The target is a tRNA methyltransferase from Vulcanibacillus modesticaldus, and the binder is a nanobody, numbered sequentially along the chain shown.

Target sequence: MNSKLNPITRKFVNQRINTITPAELINLANQYHIPLSIEEAVNIIRILRKEKINIANKHQIMRLIKKIEKVVPPKTFKKIINLLKQF
Starting binder sequence: QVQLQESGGGSVQAGGSLKLSCAASGRTFSRYIMGWFRQAPGQDREFVATINSRGDTDYADSVKGRFTISRDNAKNTGYLQMNSLKPEDTAVYYCAALKRSDVFSPNPIVYWGQGTQVTVSS

A model of the two together, with the target as the first chain:
């Protein structure tokens, strides 16, 4: 999704994705009008922490998105996908 | 806008150590993800290390185990301790920062220092 970023910016984005906490994810999602419950944020972070993420790896990102779909309501997932398309 | 200034560069023999500093001004450093990058002549700028405001770190494979990034948010300063230096580490080292709230913006701005030269002779 963010493969258009230059390699240097990708390092900062990767660092953020690989270290973001459930509380930070809730705050970030609210900025994009995607309210997450504590349980949803914890489940998303648990998925993200099972491996080191590189946003340039499209196959990895698609696999992670499919896992996230299973732990959020369909309306929330649609909002997440719409947000990711903008990047 | 944060302003960054590197210091601590110099010449050392292979196997030696140097500690770089990155002084931040103009904004509160704790709001930024900070990193070190390096550029040898004729090469693209290369990732070295990052550290977030909580102290979580990441390193390039080529420096892992030899370099340590750290930060002191109270002093608005980041550091790069470089041990077991090799001639291949010769480069201009740049401090970089990105506001953590802007990391997912479509066009995030990375702030750069002016660079400090590190030269490792064999």

Every structure and effect described here is computed by a prediction model, not measured, and may not reflect real binding.

The first candidate carries Asp58→Phe, in the binder's CDR2. Asp58 forms a salt bridge with the target's Lys52. The predicted outcome of Asp58→Phe for engagement of the target is no change, so the starting design remains the best design so far. Phe58 gives up the salt bridge but packs against target residues Gln15, Asn18, Thr19 and Lys52. Broader packing probably offsets the lost charge pairing.

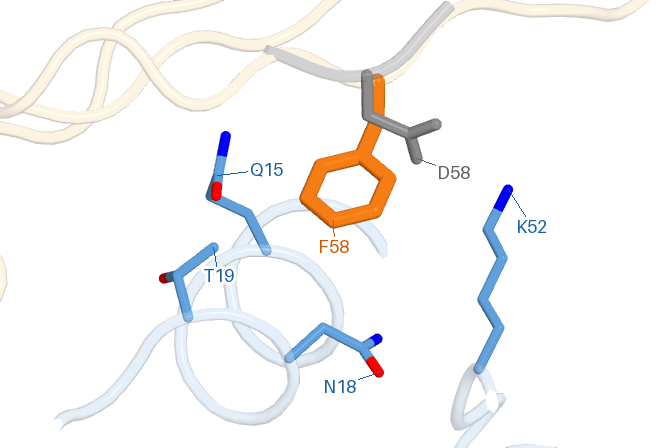
Asp58→Phe in close-up, with the old side chain in gray, the new one in orange and target residues Gln15, Asn18, Thr19 and Lys52 in blue. Each close-up shows one of several predicted models, with close polar atoms joined by dashes; the text follows the consensus of the predictions, so the two can differ.

The second candidate returns to Asp58 and carries Arg100→Ala, in CDR3. Arg100 makes only slight contact with the target's Arg16. Judged against the best design so far, Arg100→Ala is predicted to confer improved binding, and it is carried forward. Ala100 now packs on Arg16 and hydrogen-bonds to it through its own backbone, while the neighboring Ser101 gains a backbone hydrogen bond to the target's Tyr32. The likely reason is that removing one of two facing positive charges lets the loop settle closer.

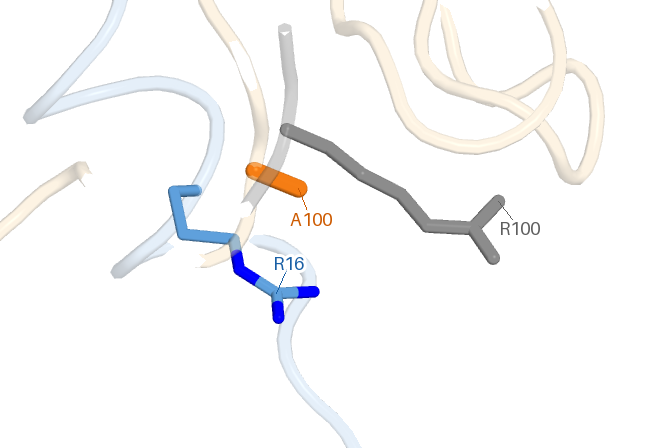
Arg100→Ala in close-up, beside the target's Arg16.

Next comes Pro106→Arg, also in CDR3. Pro106 packs on Phe87, near the end of the target chain. Computationally, the candidate carrying Pro106→Arg binds comparably to the best design so far, and Pro106 is kept. Arg106 only grazes the target's Gln86 and loses the packing on Phe87. The small effect suggests that this contact, at the edge of the interface, carries little weight.

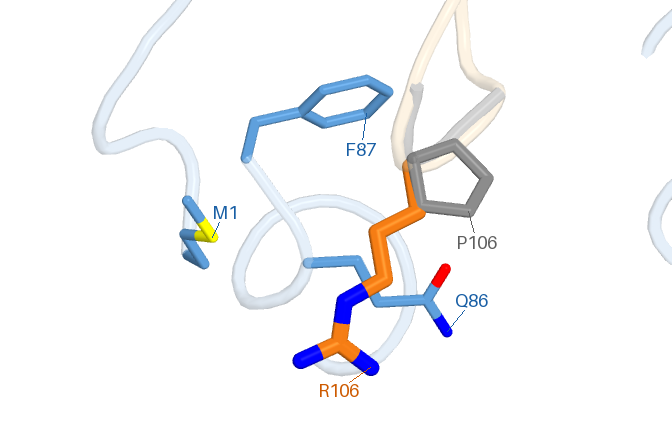
Pro106→Arg in close-up, with target residues Met1, Gln86 and Phe87.

The next candidate combines Asp58→Phe, seen earlier, with Pro108→Met in CDR3. Asp58 again pairs with the target's Lys52, and Pro108 packs on Leu5 and Thr9. The predicted outcome of Asp58→Phe/Pro108→Met for engagement of the target is an improvement, and both mutations are carried forward. Phe58 packs on Gln15, Asn18, Thr19 and Lys52 as before; Met108 packs on Thr9 and Val13. Methionine's longer, flexible side chain may reach further into the nonpolar surface, but this candidate alone can't divide the gain between the two mutations.

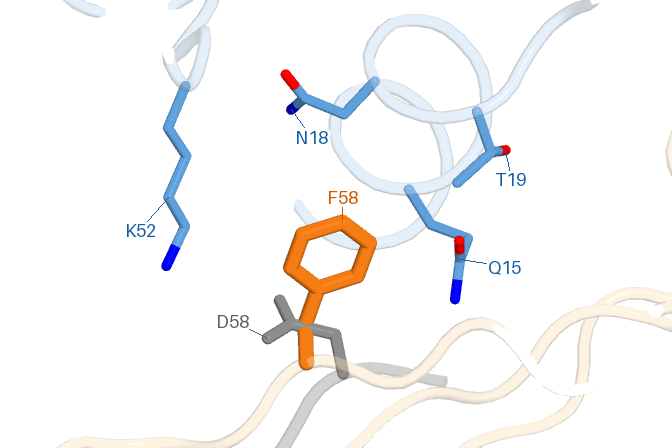
Asp58→Phe in close-up, with target residues Gln15, Asn18, Thr19 and Lys52.

Thr50→Ile alters a CDR2 residue that hydrogen-bonds to the target's Gln15 and packs against it. Judged against the best design so far, Thr50→Ile is predicted to confer greatly diminished binding, so Thr50 stays. Ile50 packs on Lys11, Phe12 and Gln15, touching more residues than threonine did, but it can't replace the hydrogen bond. Losing that polar partner for Gln15 is the probable cost.

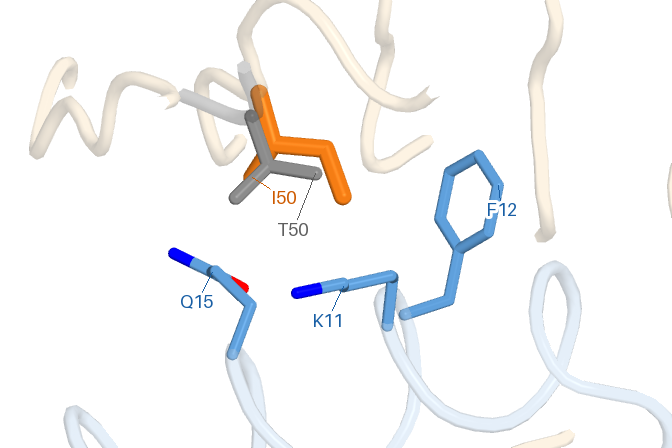
Thr50→Ile in close-up, with target residues Lys11, Phe12 and Gln15.

Leu98→Pro falls in CDR3, where Leu98 packs on the target's Phe12. Computationally, the candidate carrying Leu98→Pro binds unfavorably compared with the best design so far, and Leu98 is retained. Pro98 still packs on Phe12, but Met108 loses its contact with Val13. Proline is rigid, so it may disturb the loop around it more than its own contact reveals.

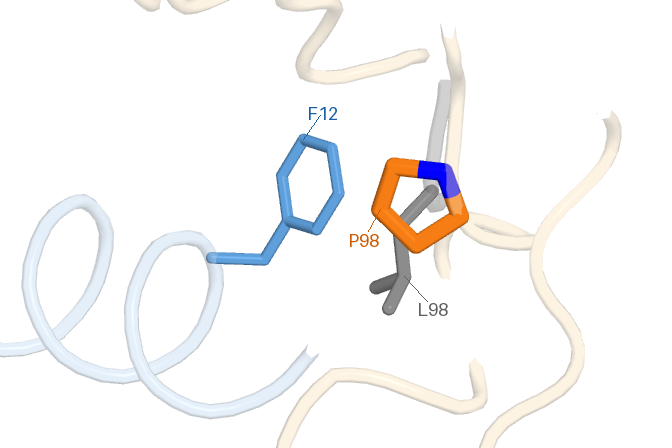
Leu98→Pro in close-up, against the target's Phe12.

The next candidate pairs Arg54→Leu in CDR2 with Pro106→Asp in CDR3. Arg54 forms a salt bridge with the target's Glu24, and its side chain hydrogen-bonds to the backbone of Thr19; Pro106 packs on Phe87. The predicted outcome of Arg54→Leu/Pro106→Asp for engagement of the target is a large loss, and neither mutation is kept. The model no longer places the binder with confidence, so there are no new contacts to interpret. Leucine can't form Arg54's salt bridge, which may explain much of the damage, though the mutations aren't separated.

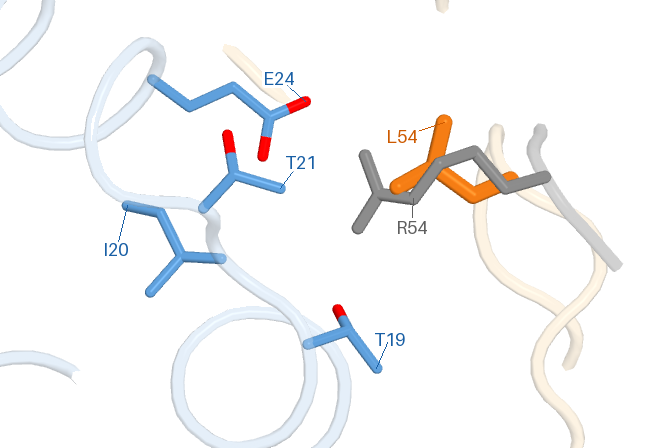
Arg54→Leu in close-up, laid onto the earlier design's pose, with target residues Thr19, Ile20, Thr21 and Glu24.

Ser53→Gly in CDR2 is now tried with Phe104→Met in CDR3. Ser53 has no steady contact with the target, whereas Phe104 packs on Val13, Ile17, Leu28 and Phe87 and hydrogen-bonds to Tyr32 through its backbone. Judged against the best design so far, Ser53→Gly/Phe104→Met is predicted to confer no change in binding, and the earlier residues stay. Met104 keeps the backbone hydrogen bond but, of those packing contacts, only the one to Val13. Methionine remains nonpolar, which may be why the pair is tolerated.

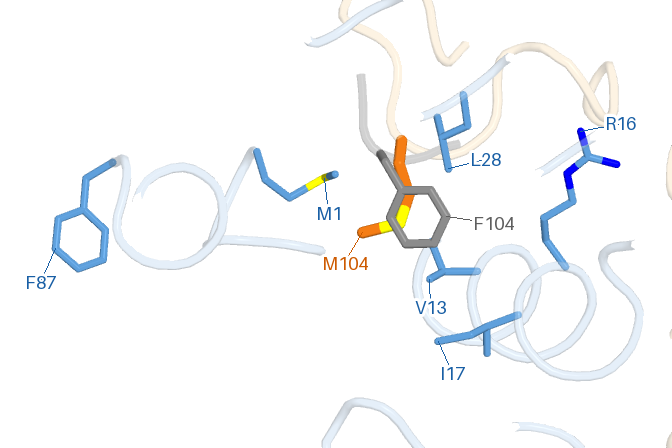
Phe104→Met in close-up, with target residues Met1, Val13, Arg16, Ile17, Leu28 and Phe87.

Phe104→Glu tests the same position, where phenylalanine sits among Val13, Ile17, Leu28 and Phe87 of the target. Computationally, the candidate carrying Phe104→Glu binds far less favorably than the best design so far, so Phe104 remains. No confident placement emerges, leaving its contacts unknown. A negative charge is probably a poor fit for such a nonpolar setting.

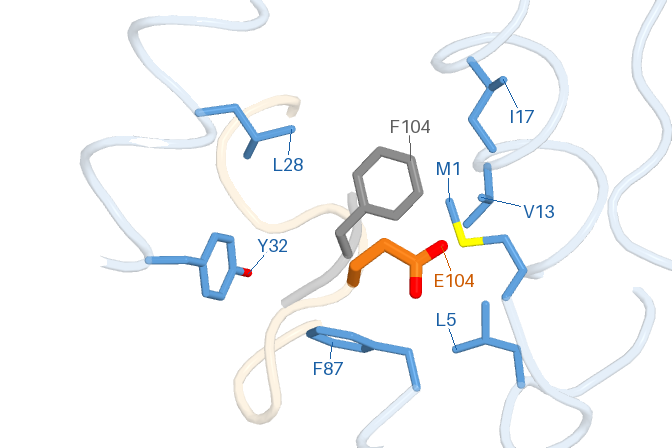
Phe104→Glu in close-up, with target residues Met1, Leu5, Val13, Ile17, Leu28, Tyr32 and Phe87.

Ile33→Phe changes a CDR1 residue that packs on the target's Phe12, Gln15 and Arg16. The predicted outcome of Ile33→Phe for engagement of the target is a large loss, and Ile33 is kept. Again the model finds no reliable pose. The bulkier aromatic ring may simply be too large for the space isoleucine fills.

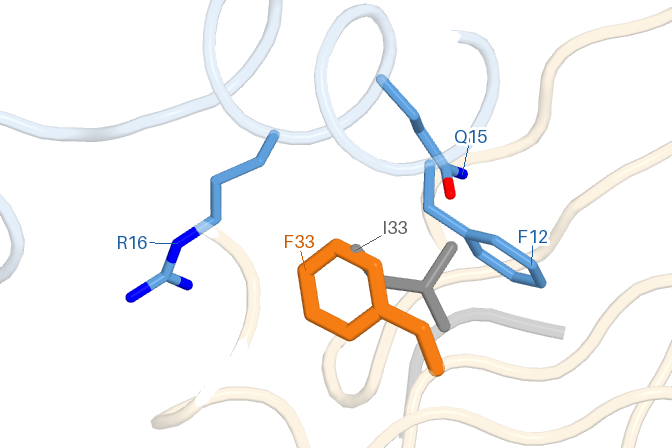
Ile33→Phe in close-up, with target residues Phe12, Gln15 and Arg16.

Ile51→Leu is a subtle swap in CDR2, where Ile51 only brushes the target's Gln15. Judged against the best design so far, Ile51→Leu is predicted to confer diminished binding, so Ile51 stays. Leu51 brushes Gln15 in the same way, while nearby Ile33 loses its packing on Arg16. The different side-chain shape may shift its surroundings, but the contacts don't fully explain the loss.

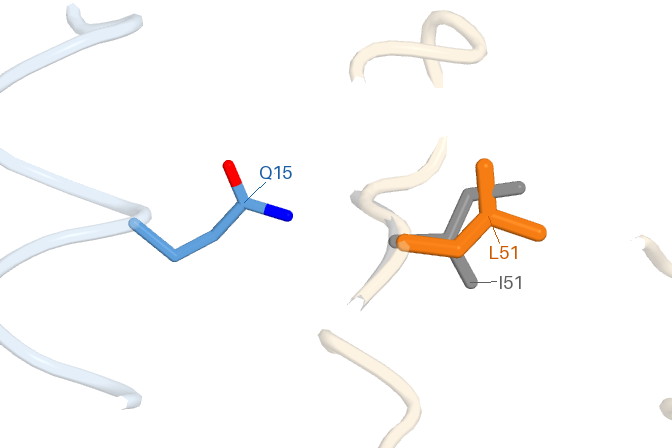
Ile51→Leu in close-up, near the target's Gln15.

Ile33→Ala revisits CDR1, this time shrinking the side chain that packs on Phe12, Gln15 and Arg16. Computationally, the candidate carrying Ile33→Ala binds far less favorably than the best design so far, and Ile33 is retained. It too lacks a trustworthy pose. Alanine is probably too small to fill the space, just as phenylalanine may overfill it.

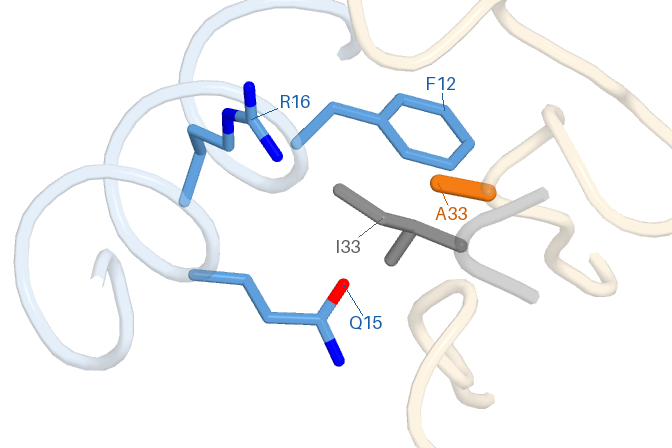
Ile33→Ala in close-up, with target residues Phe12, Gln15 and Arg16.

The next candidate joins Phe58→Thr in CDR2 to Pro106→Ile in CDR3. Phe58 packs on Gln15, Asn18, Thr19 and Lys52, and Pro106 on Phe87. The predicted outcome of Phe58→Thr/Pro106→Ile for engagement of the target is a loss, so both original residues are kept. Thr58 retains only a slight touch on Gln15, Ile106 only a slight touch on Phe87, and Thr50 loses its hydrogen bond to Gln15. Threonine's smaller size may account for the lost packing at position 58, but the two effects can't be separated.

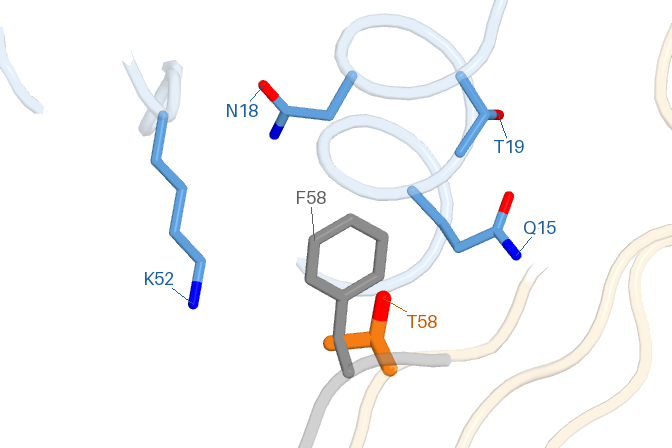
Phe58→Thr in close-up, with target residues Gln15, Asn18, Thr19 and Lys52.

Ala96→Val and Ser105→Tyr, both in CDR3, come together. Ala96 packs on the target's Phe12, while Ser105 lightly touches Tyr32 and Phe87. Judged against the best design so far, Ala96→Val/Ser105→Tyr is predicted to confer greatly diminished binding, and neither mutation is adopted. The pose is too uncertain to read contacts from. Both new side chains are larger, so crowding is plausible, but which one matters more is unknown.

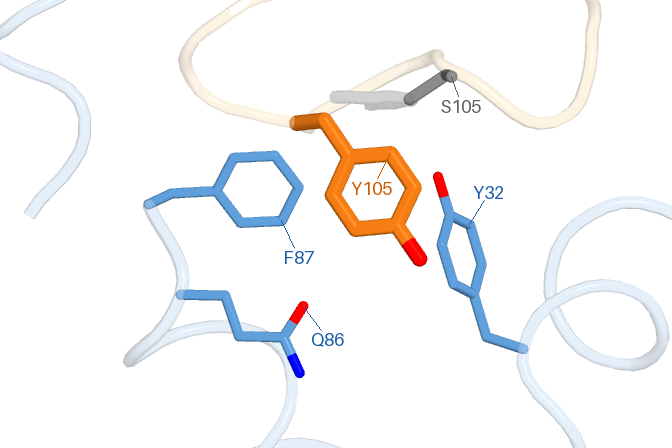
Ser105→Tyr in close-up, with target residues Tyr32, Gln86 and Phe87.

Leu98→Met returns to the CDR3 residue that packs on Phe12. Computationally, the candidate carrying Leu98→Met binds favorably compared with the best design so far, and Met98 is carried forward. It still packs on Phe12, and Phe104 now also packs on Arg16. Methionine's flexibility may help it settle against the aromatic ring, although the contact changes are modest.

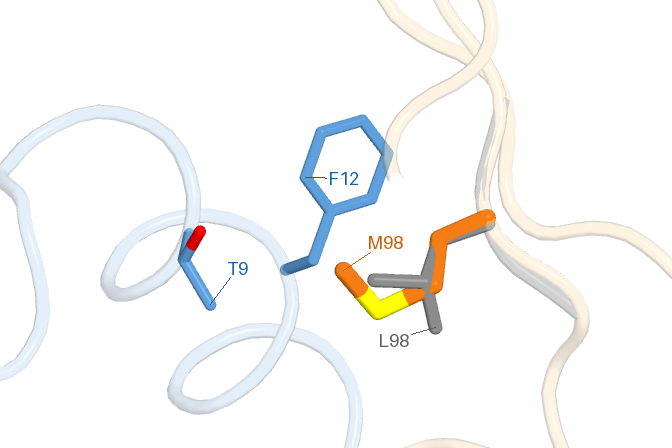
Leu98→Met in close-up, with target residues Thr9 and Phe12.

Met98→Pro is then combined with Phe104→Met, both in CDR3. Met98 packs on Phe12; Phe104 packs on Val13, Arg16, Ile17 and Leu28 and makes its backbone hydrogen bond to Tyr32. The predicted outcome of Met98→Pro/Phe104→Met for engagement of the target is a large loss, so both mutations are dropped. Pro98 still meets Phe12, and Met104 loses only Ile17, but Val103 and Met108 both lose their packing on Val13. Rigid proline may again disturb the loop, though the pair leaves each mutation's share open.

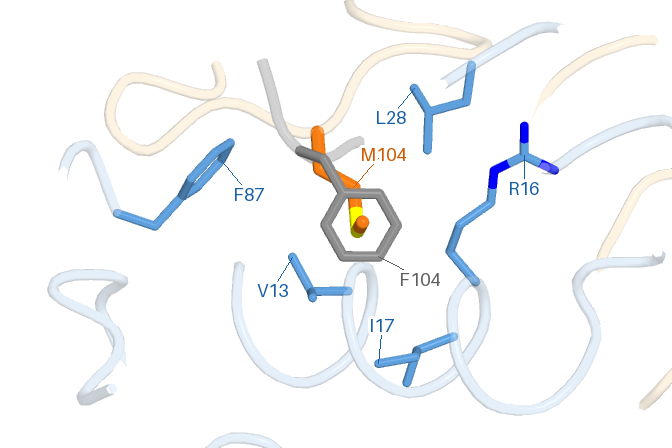
Phe104→Met in close-up, with target residues Val13, Arg16, Ile17, Leu28 and Phe87.

Met108→Pro restores the starting residue at a CDR3 position where methionine packs on Leu5, Thr9 and Val13. Judged against the best design so far, Met108→Pro is predicted to confer diminished binding, and Met108 stays. Pro108 keeps Leu5 and Thr9 but loses Val13, and Thr50 loses its hydrogen bond to Gln15. Proline's shorter reach is a likely factor. This single mutation also suggests that methionine contributed to the earlier paired gain.

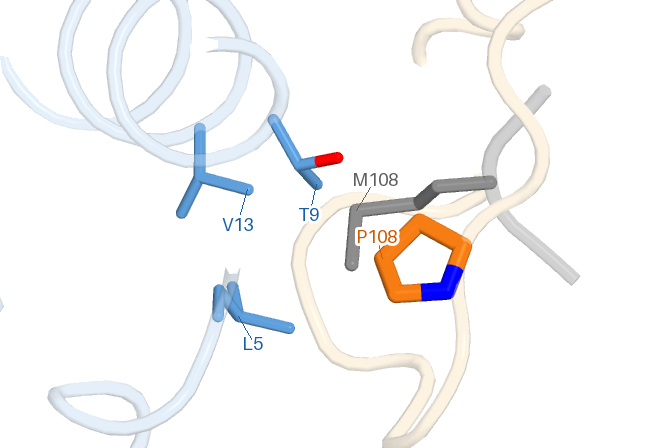
Met108→Pro in close-up, with target residues Leu5, Thr9 and Val13.

The best design overall is therefore the candidate that introduced Met98. It differs from the starting binder by Asp58→Phe, Leu98→Met, Arg100→Ala and Pro108→Met, and its predicted binding is far better.

Final binder sequence: QVQLQESGGGSVQAGGSLKLSCAASGRTFSRYIMGWFRQAPGQDREFVATINSRGDTFYADSVKGRFTISRDNAKNTGYLQMNSLKPEDTAVYYCAAMKASDVFSPNMIVYWGQGTQVTVSS

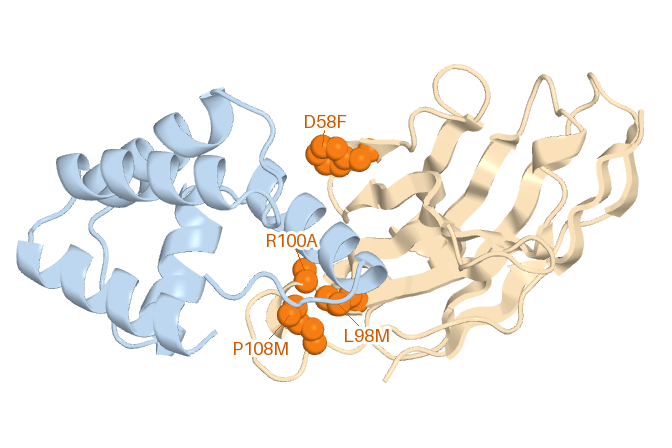
The whole final complex, with the target in pale blue, the binder in pale orange and the four changed side chains as orange spheres.

For this target, the predictions favor a largely nonpolar binder surface with a few well-placed polar contacts. Around the target's Phe12, they favor isoleucine at 33, where both smaller alanine and larger phenylalanine fare badly, and methionine at 98, ahead of leucine, with proline a poor choice. Methionine also suits 108, where it reaches Val13. At 104, a large nonpolar side chain fits: phenylalanine is the safe choice, methionine is tolerated in one pairing but not in another, and glutamate should be avoided.

The polar contacts matter too. Thr50 is worth keeping for its hydrogen bond to Gln15, and Arg54 probably for its salt bridge to Glu24, though its replacement was only tried alongside another mutation. At 100, small alanine is preferred to an arginine facing the target's Arg16. Phenylalanine at 58 offers broad packing, but alone it merely matches aspartate, and the case against threonine comes from a pair.

Position 106 looks more forgiving, since arginine there changes little; aspartate and isoleucine appear only in losing pairs. Caution is sensible at 51, where even leucine costs binding, and at 96 and 105, where enlarging both side chains together is predicted to be very damaging.